Engineer: The target is a DUF306 domain-containing protein from Corynebacterium.

Target sequence: MRTPVRGTGVVTVLVTSALLLTACGDDDRAPADVTDIRWQVTAVGDASFAAAAQARTWLALGANSFTGSSGCVQFTGTLDWSGSGDSATVTFSDIATRTDGSCIPGDEFNAGQITDLLDDGPLRWTYNDANTLRHLRLWVDGDPSNGISFAG

Starting minibinder: DEEEFYKMLEKLEKELEKEYGYEIELEYEDNYFIMYIKNDKGRQRVFVIEAPREELADYDFLYEIAKLMIEDYEEYIKEEEQ

In silico complex, binder last:
């Protein structure tokens, strides 16, 4: 579901709900525009990551799993995409970390900030790629300031 | 300042290409600093940093970031080949 033109016109269906496919039993599909991108973390909560931290932190989101890194700390885990439209969520589980190589200051702290946010249950999400400037944000439902932002 | 920043990017691009042997493109637009590497699979977006120009306007700083990201990219493609 690309940033589809969710027009309130064209019967909700044509403009807001679907394109050329139907989804019998496919409620947990990963959005194609999000899953082939290496997302670099730009902010967690209210704090923007400095450029140096952004350079060391990333996630890659798949259909059912994810990987990522904060410098010396590597992440893996399971991921479940659910719902559609305004009810779309993604849930991270089985989050495992492994330290690999030498850490610099910030690697482990940033890893903890990232993984703590991901482990907060179902997250709402938005994606925008206007003018090829891609932005993804995940946040705890009902708590929009408790989220994580990415550039990709 | 803006013109000087883009000259800095152009210089950095050439030096990284010379050092690593890749076709490298550096772009900056709307607070997005983007590196691409062109390889036999096409133009790959290697990293993106969202920051104001003022935070990025130091050649040695940008060089160290770019170096880190190219080395991370090299490690990433080695894992993909497994």
């Amino acid at each position: 579901m690309r940033t589809p033109v969710r027009g309130t016109g064209v019967v909700t269906v044509l403009v807001t709900s679907a394109l050329l496919l139907t989804a019998c039993g496919d409620d947990d599909r990963a959005p194609a525009d999000v899953t082939d991108i290496r997302w670099q973390v730009t902010a967690v909560g209210d704090a923007s990551f400095a450029a140096a931290a952004q350079a060391r932190t990333w996630l890659a989101l798949g259909a059912n799993s994810f990987t990522g890194s904060s410098g010396c700390v590597q992440f893996t885990g399971t991921l479940d995409w659910s719902g559609s439209g305004d009810s779309a969520t993604v849930t991270f589980s089985d989050i495992a970390t492994r330290t690999d190589g030498s850490c610099i200051p910030g690697d482990e702290f940033n890893a903890g900030q990232i993984t703590d946010l991901l482990d907060d249950g179902p997250l709402r999400w938005t994606y925008n790629d206007a003018n090829t400037l891609r932005h993804l944000r995940l946040w705890v439902d009902g708590d929009p300031s408790n989220g994580i932002s990415f550039a990709g | 300042d803006e013109e000087e920043f883009y000259k800095m990017l152009e210089k950095l691009e050439k030096e990284l290409e010379k050092e690593y042997g890749y076709e490298i493109e550096l772009e900056y637009e709307d607070n997005y600093f983007i590196m691409y590497i062109k390889n036999d699979k096409g133009r790959q977006r290697v990293f993106v940093i969202e920051a104001p120009r003022e935070e990025l306007a130091d050649y040695d700083f940008l060089y160290e970031i770019a170096k880190l990201m190219i080395e991370d990219y090299e490690e990433y493609i080695k894992e993909e080949e497994q």

Analyst: Every structure and effect here comes from computational prediction rather than measurement.

Engineer: How would L56F+F61Y change the interaction with the target?

Analyst: It would weaken it, the prediction says. Binder Phe56 leans on target Ala51, while Tyr61 gives up that alanine and hydrogen-bonds to the backbone of target Ala52. Binder Met69 also leaves target Ala55, so the nonpolar fit over these alanines may suffer. The starting design remains the parent sequence.

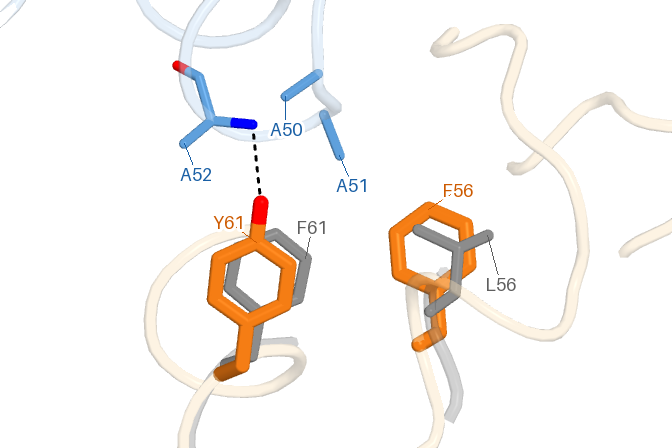
F61Y and L56F by target Ala51 and Ala52, with the old binder overlaid on the new pose: old side chains gray, new ones orange, target residues blue. Throughout, dashed lines are the polar contacts of just the one model drawn; a bond that most other predictions lack is treated as absent in the text.

Engineer: What's the verdict on Y32L+V48P+D72N?

Analyst: Unfavourable, with weaker predicted binding. On the binder's second strand, Leu32 keeps target Leu133 but loses Ala151. Binder Pro48 keeps valine's contacts, and Asn72 trades a salt bridge with target Arg38 for hydrogen bonds to Arg38, Gln40 and Trp58. No single mutation can be blamed, and none is kept.

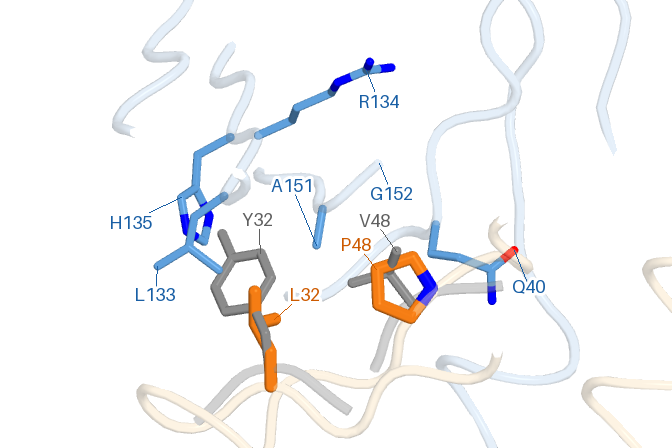
V48P and Y32L near target Leu133, Ala151 and Gly152.

Engineer: Predict the consequence of Y32F+R45K for target engagement.

Analyst: Probably weaker engagement, so both are dropped. Binder Phe32 moves from target Ala151 toward His135. Lys45 keeps arginine's hydrogen bond to the backbone of target Thr132 but misses Gly152, perhaps because one amino group spans less than a guanidinium.

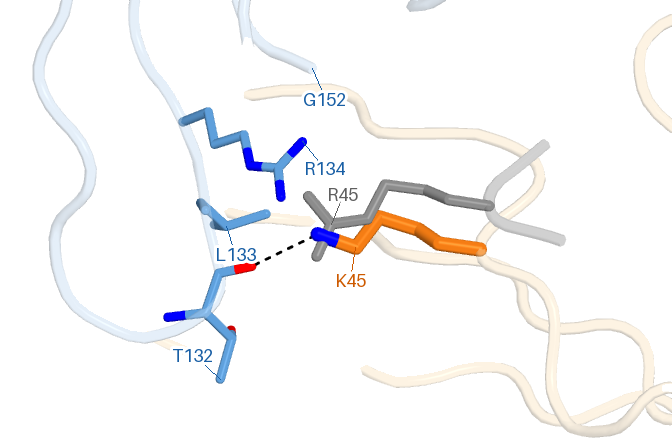
R45K near target Thr132 and Gly152.

Engineer: If you tried Y32W+V46F+F61T in the binder, what outcome would you anticipate?

Analyst: A predicted decline, leaving the parent sequence in place. Binder Trp32 exchanges target Ala151 for His135, Phe46 finds no lasting partner, and the small Thr61 loses target Ala51 and Ala52. Binder Arg45 also loses its hydrogen bonds to the target backbone.

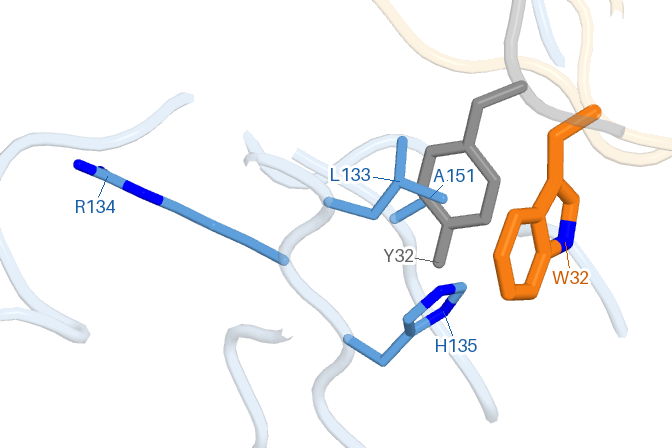
Y32W beside target Leu133 and His135.

Engineer: Does the R45W+I49L+M69V variant represent an improvement in binding?

Analyst: No, a predicted regression, and it is discarded. The binder settles differently, with Trp45 against target Arg38 instead of hydrogen-bonding to Thr132 and Gly152. Binder Leu49 and the shorter Val69 both lose target Ala55, and uncovering that nonpolar spot may be costly.

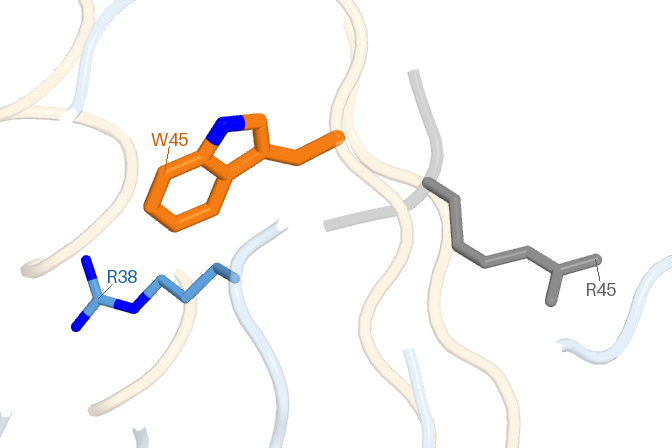
R45W by target Arg38, with the old binder overlaid on the new pose.

Engineer: How would F47H+Y76F change the interaction?

Analyst: It would be expected to weaken it, so neither is kept. Binder His47 hydrogen-bonds to target Gln40 and Phe76 rests against target Arg38, where the old residues only grazed them. Losses elsewhere may outweigh this, including binder Glu55's hydrogen bond to the backbone of target Ala51.

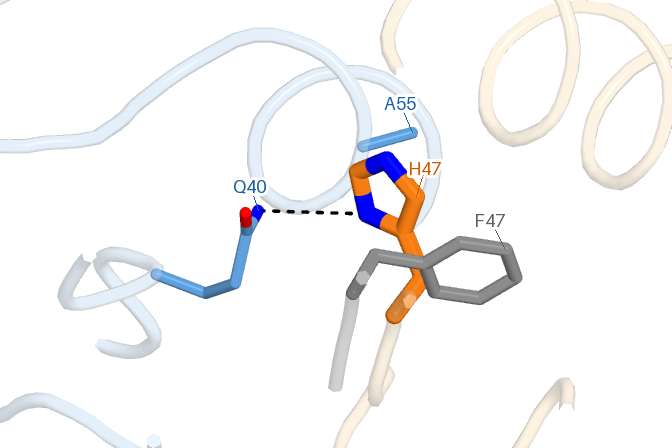
F47H near target Gln40 and Ala55.

Engineer: What's the verdict on V48P+Y73F+E75D?

Analyst: Favourable: predicted binding improves, and this becomes the parent sequence. On the binder's third strand, Pro48 adds target Gln40 and Leu133 to valine's Ala151 and Gly152. Binder Tyr32 and Tyr36 gain hydrogen bonds to target His135 and Thr132, while Arg45 loses those to Thr132 and Gly152. Positions 73 and 75 stay clear of the target, so proline's compact ring is a plausible contributor, though it also appeared in a losing combination.

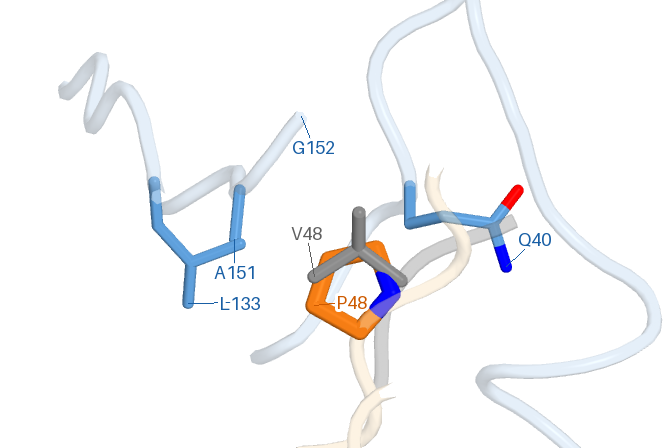
V48P among target Gln40, Leu133, Ala151 and Gly152.

Engineer: Predict the consequence of F47M+D60E for target engagement.

Analyst: Probably stronger engagement, and both join the parent sequence. Binder Met47 only brushes target Gln40, as phenylalanine did, and position 60 remains off the interface. The effect may be indirect: binder Pro48 gains a backbone hydrogen bond to target Gln40, and binder Leu68 reaches target Ala52.

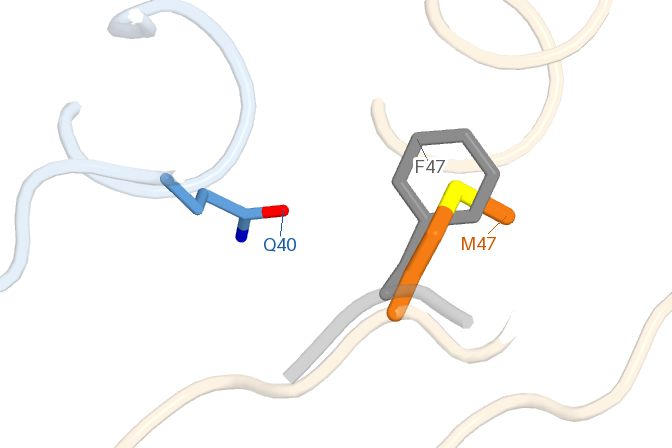
F47M beside target Gln40.

Engineer: What outcome would you anticipate from R45S+D72S?

Analyst: A predicted improvement, making this the parent sequence. Binder Arg45 had come to lie against target Arg38, and serine removes that pairing of like charges. On the binder's second helix, Ser72 replaces a salt bridge to Arg38 with hydrogen bonds to target Arg38, Trp58 and the Ala55 backbone. Smaller side chains may let the surfaces close, since binder Met47, Met69 and Tyr76 now meet target Arg38, Ala55 and Trp58, respectively.

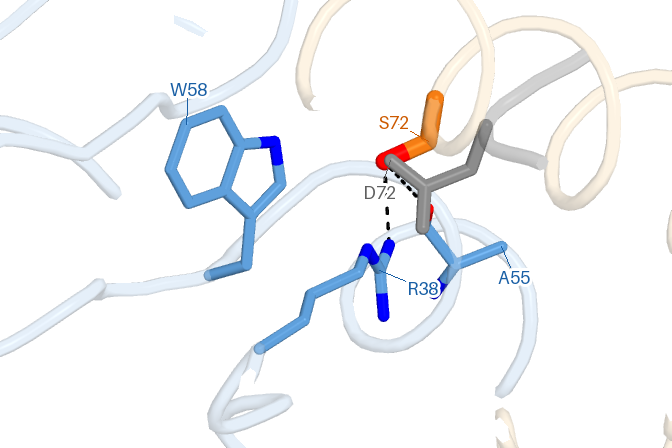
D72S with target Arg38, Ala55 and Trp58.

Engineer: Does E50Y+E64L improve binding?

Analyst: No; predicted binding is neither better nor worse, so the parent sequence stands. Binder position 50 hydrogen-bonds to target Gln54 through its backbone, which tyrosine does as well as glutamate. Position 64 stays off the target.

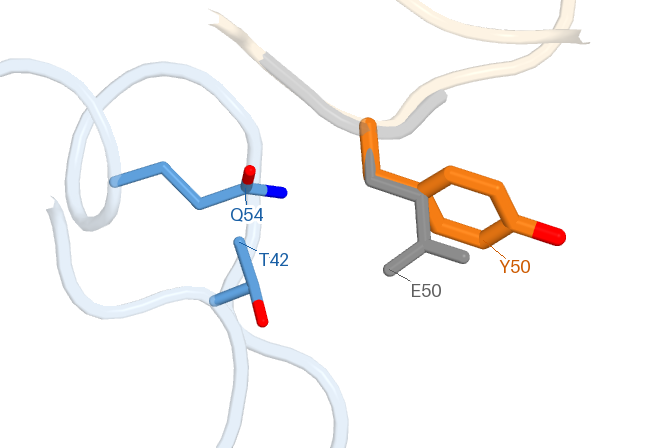
E50Y near target Thr42 and Gln54.

Engineer: How would E13Q+Y32L+S72N change the interaction?

Analyst: It would weaken it greatly in the model, and is rejected. The binder repositions, with Leu32 losing target His135 and Asn72 losing serine's hydrogen bonds to target Arg38 and Trp58. The surrounding helix loses contacts with target Ala52, Ala55 and Trp58. Binder position 13 lies away from the interface.

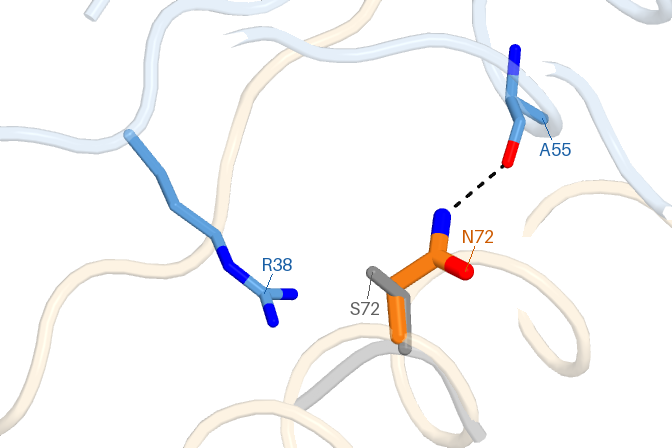
S72N near target Arg38 and Ala55, with the old binder overlaid on the new pose.

Engineer: What's the verdict on S45R+V46Q+S72N?

Analyst: Neutral. Predicted binding is about the same, and nothing carries forward. Binder Gln46 reaches the backbone of target Thr132 and Gly152, which valine's side chain cannot hydrogen-bond to. However, binder Arg45 again brings its charge beside target Arg38, and Asn72 loses target Trp58. Gains and losses may cancel.

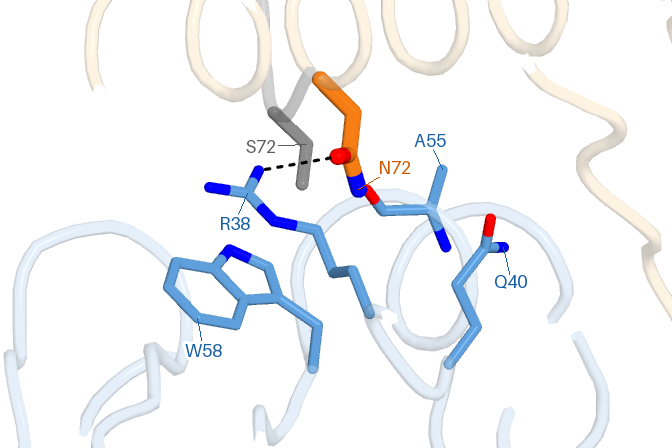
S72N among target Arg38, Gln40, Ala55 and Trp58.

Engineer: Predict the consequence of F61S+S72N for target engagement.

Analyst: Probably weaker engagement, so the parent sequence holds. Binder Asn72 keeps target Arg38 and Ala55 but loses Trp58. Binder Phe61 has no lasting target contact by now, yet its ring may support the helix, as binder Ile65 leaves target Ala52 in this variant.

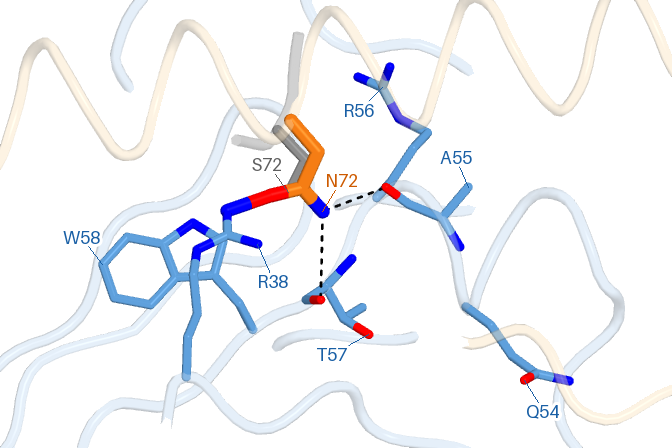
S72N near target Arg38, Ala55 and Trp58.

Engineer: What would you anticipate from N39S+S72N?

Analyst: A steep predicted decline, and both are dropped. The binder sits differently: Asn72 holds only the backbone of target Ala55, and binder Leu68 and Met69 lift off the target helix. Binder position 39 touches the target neither before nor after, so the contacts don't reveal its role.

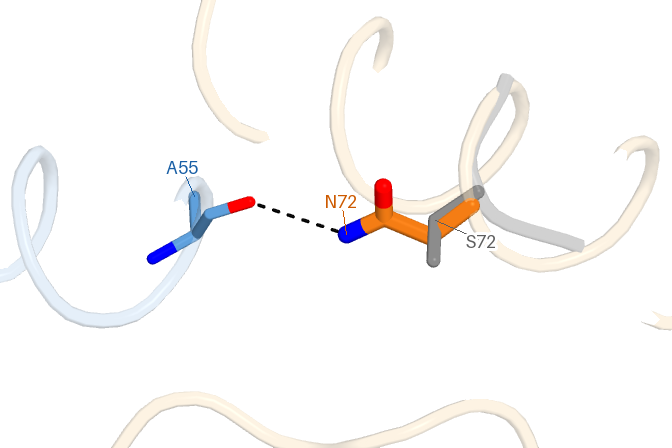
S72N by target Ala55, with the old binder overlaid on the new pose.

Engineer: Is S45R+E50Y+I77V an improvement?

Analyst: No, a large predicted regression, so it is set aside. Binder Arg45 hydrogen-bonds to the backbone of target Thr132 and Gly152 but approaches the positive Arg134. Binder Tyr50 adds target Thr42, and position 77 stays out of contact. The cost may lie in the binder's second helix, which loses contacts with target Ala52 and Ala55.

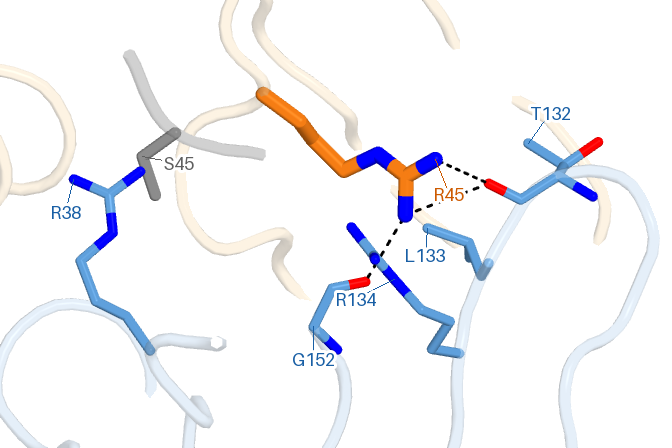
S45R near target Thr132, Arg134 and Gly152.

Engineer: How would P48E+L56F+L68F change the interaction?

Analyst: It would sharply weaken predicted binding, and none is kept. The contacts don't explain this: binder Glu48 retains most of proline's, Phe56 meets target Ala51, and Phe68 adds target Ala55 and Ile104. One possibility is that a carboxylate suits the nonpolar patch of target Leu133 and Ala151 poorly.

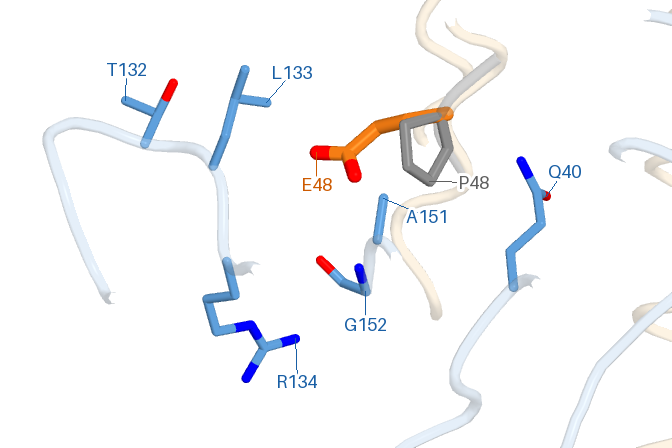
P48E among target Gln40, Leu133, Ala151 and Gly152.

Engineer: What's the verdict on E64L+S72N?

Analyst: Neutral, with predicted binding and the parent sequence unchanged. Binder Leu64 stays off the target. Asn72 loses target Trp58 but hydrogen-bonds to Arg38 and the backbone of Ala55 and Thr57. Asparagine thus seems tolerable here, and the earlier declines can't be pinned on it alone.

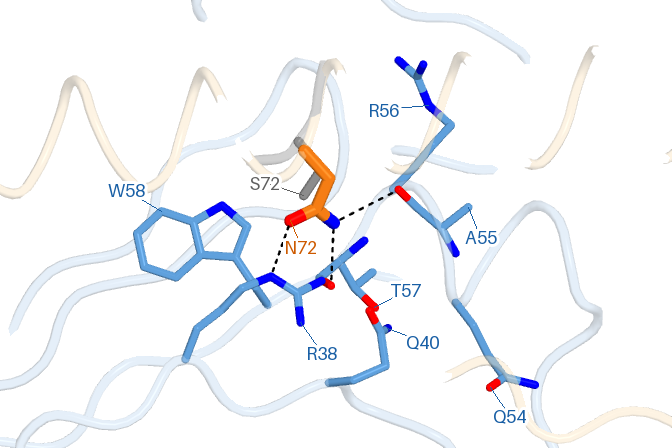
S72N with target Arg38, Ala55, Thr57 and Trp58.

Engineer: Predict the consequence of V46I+L68F for target engagement.

Analyst: Probably no change, so neither is adopted. Binder Ile46, like valine, only skims the target around Leu133. Binder Phe68 again extends leucine's contacts to target Ala55 and Ile104, without evident benefit. That shifts suspicion for the earlier drop toward P48E or L56F.

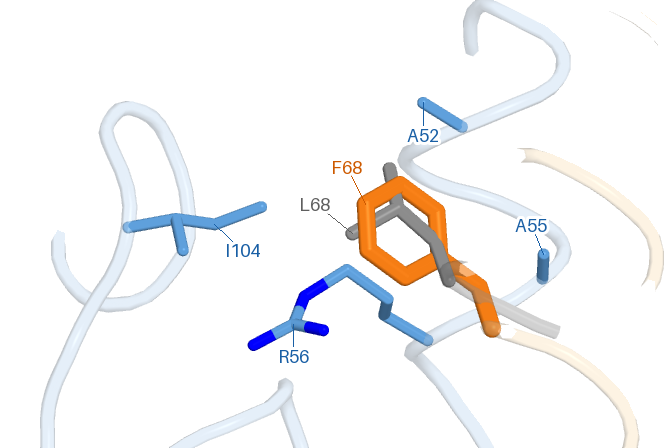
L68F against target Ala52, Ala55, Arg56 and Ile104.

Engineer: Which design is best overall?

Analyst: The one carrying R45S+F47M+V48P+D60E+D72S+Y73F+E75D. It is predicted to bind far better than the start, with a confidently modelled interface.

Final sequence: DEEEFYKMLEKLEKELEKEYGYEIELEYEDNYFIMYIKNDKGRQSVMPIEAPREELADYEFLYEIAKLMIESFEDYIKEEEQ

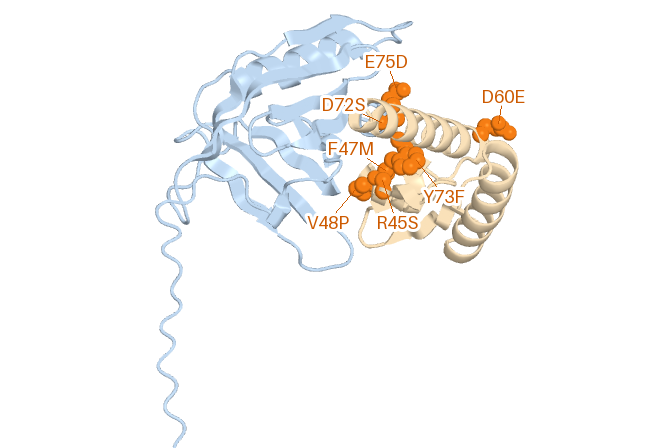
The final complex, target pale blue and binder pale orange, with side chains that differ from the start as orange spheres.

Engineer: What does this target want from a binder?

Analyst: The predictions favour nonpolar cover on two patches. Binder Tyr32, Ile34 and Pro48 cover target Leu133 and its surroundings, while binder Ile49, Ile65, Leu68 and Met69 cover the helix bearing target Ala51, Ala52 and Ala55. The backbone at binder positions 48 and 50 hydrogen-bonds to target Gln40 and Gln54.

Around target Arg38 and Trp58, they favour a small residue at binder position 45 and a small hydrogen-bonding one at 72, flanked by Met47 and Tyr76. Binder Glu79 pairs with target Arg98.

They argue against positive charge at binder position 45, a carboxylate at 48, phenylalanine at 56, and replacing Tyr32 or Phe61. Every mutation was tried in combination, so these preferences are inferences, and extra contacts alone do not guarantee better predicted binding.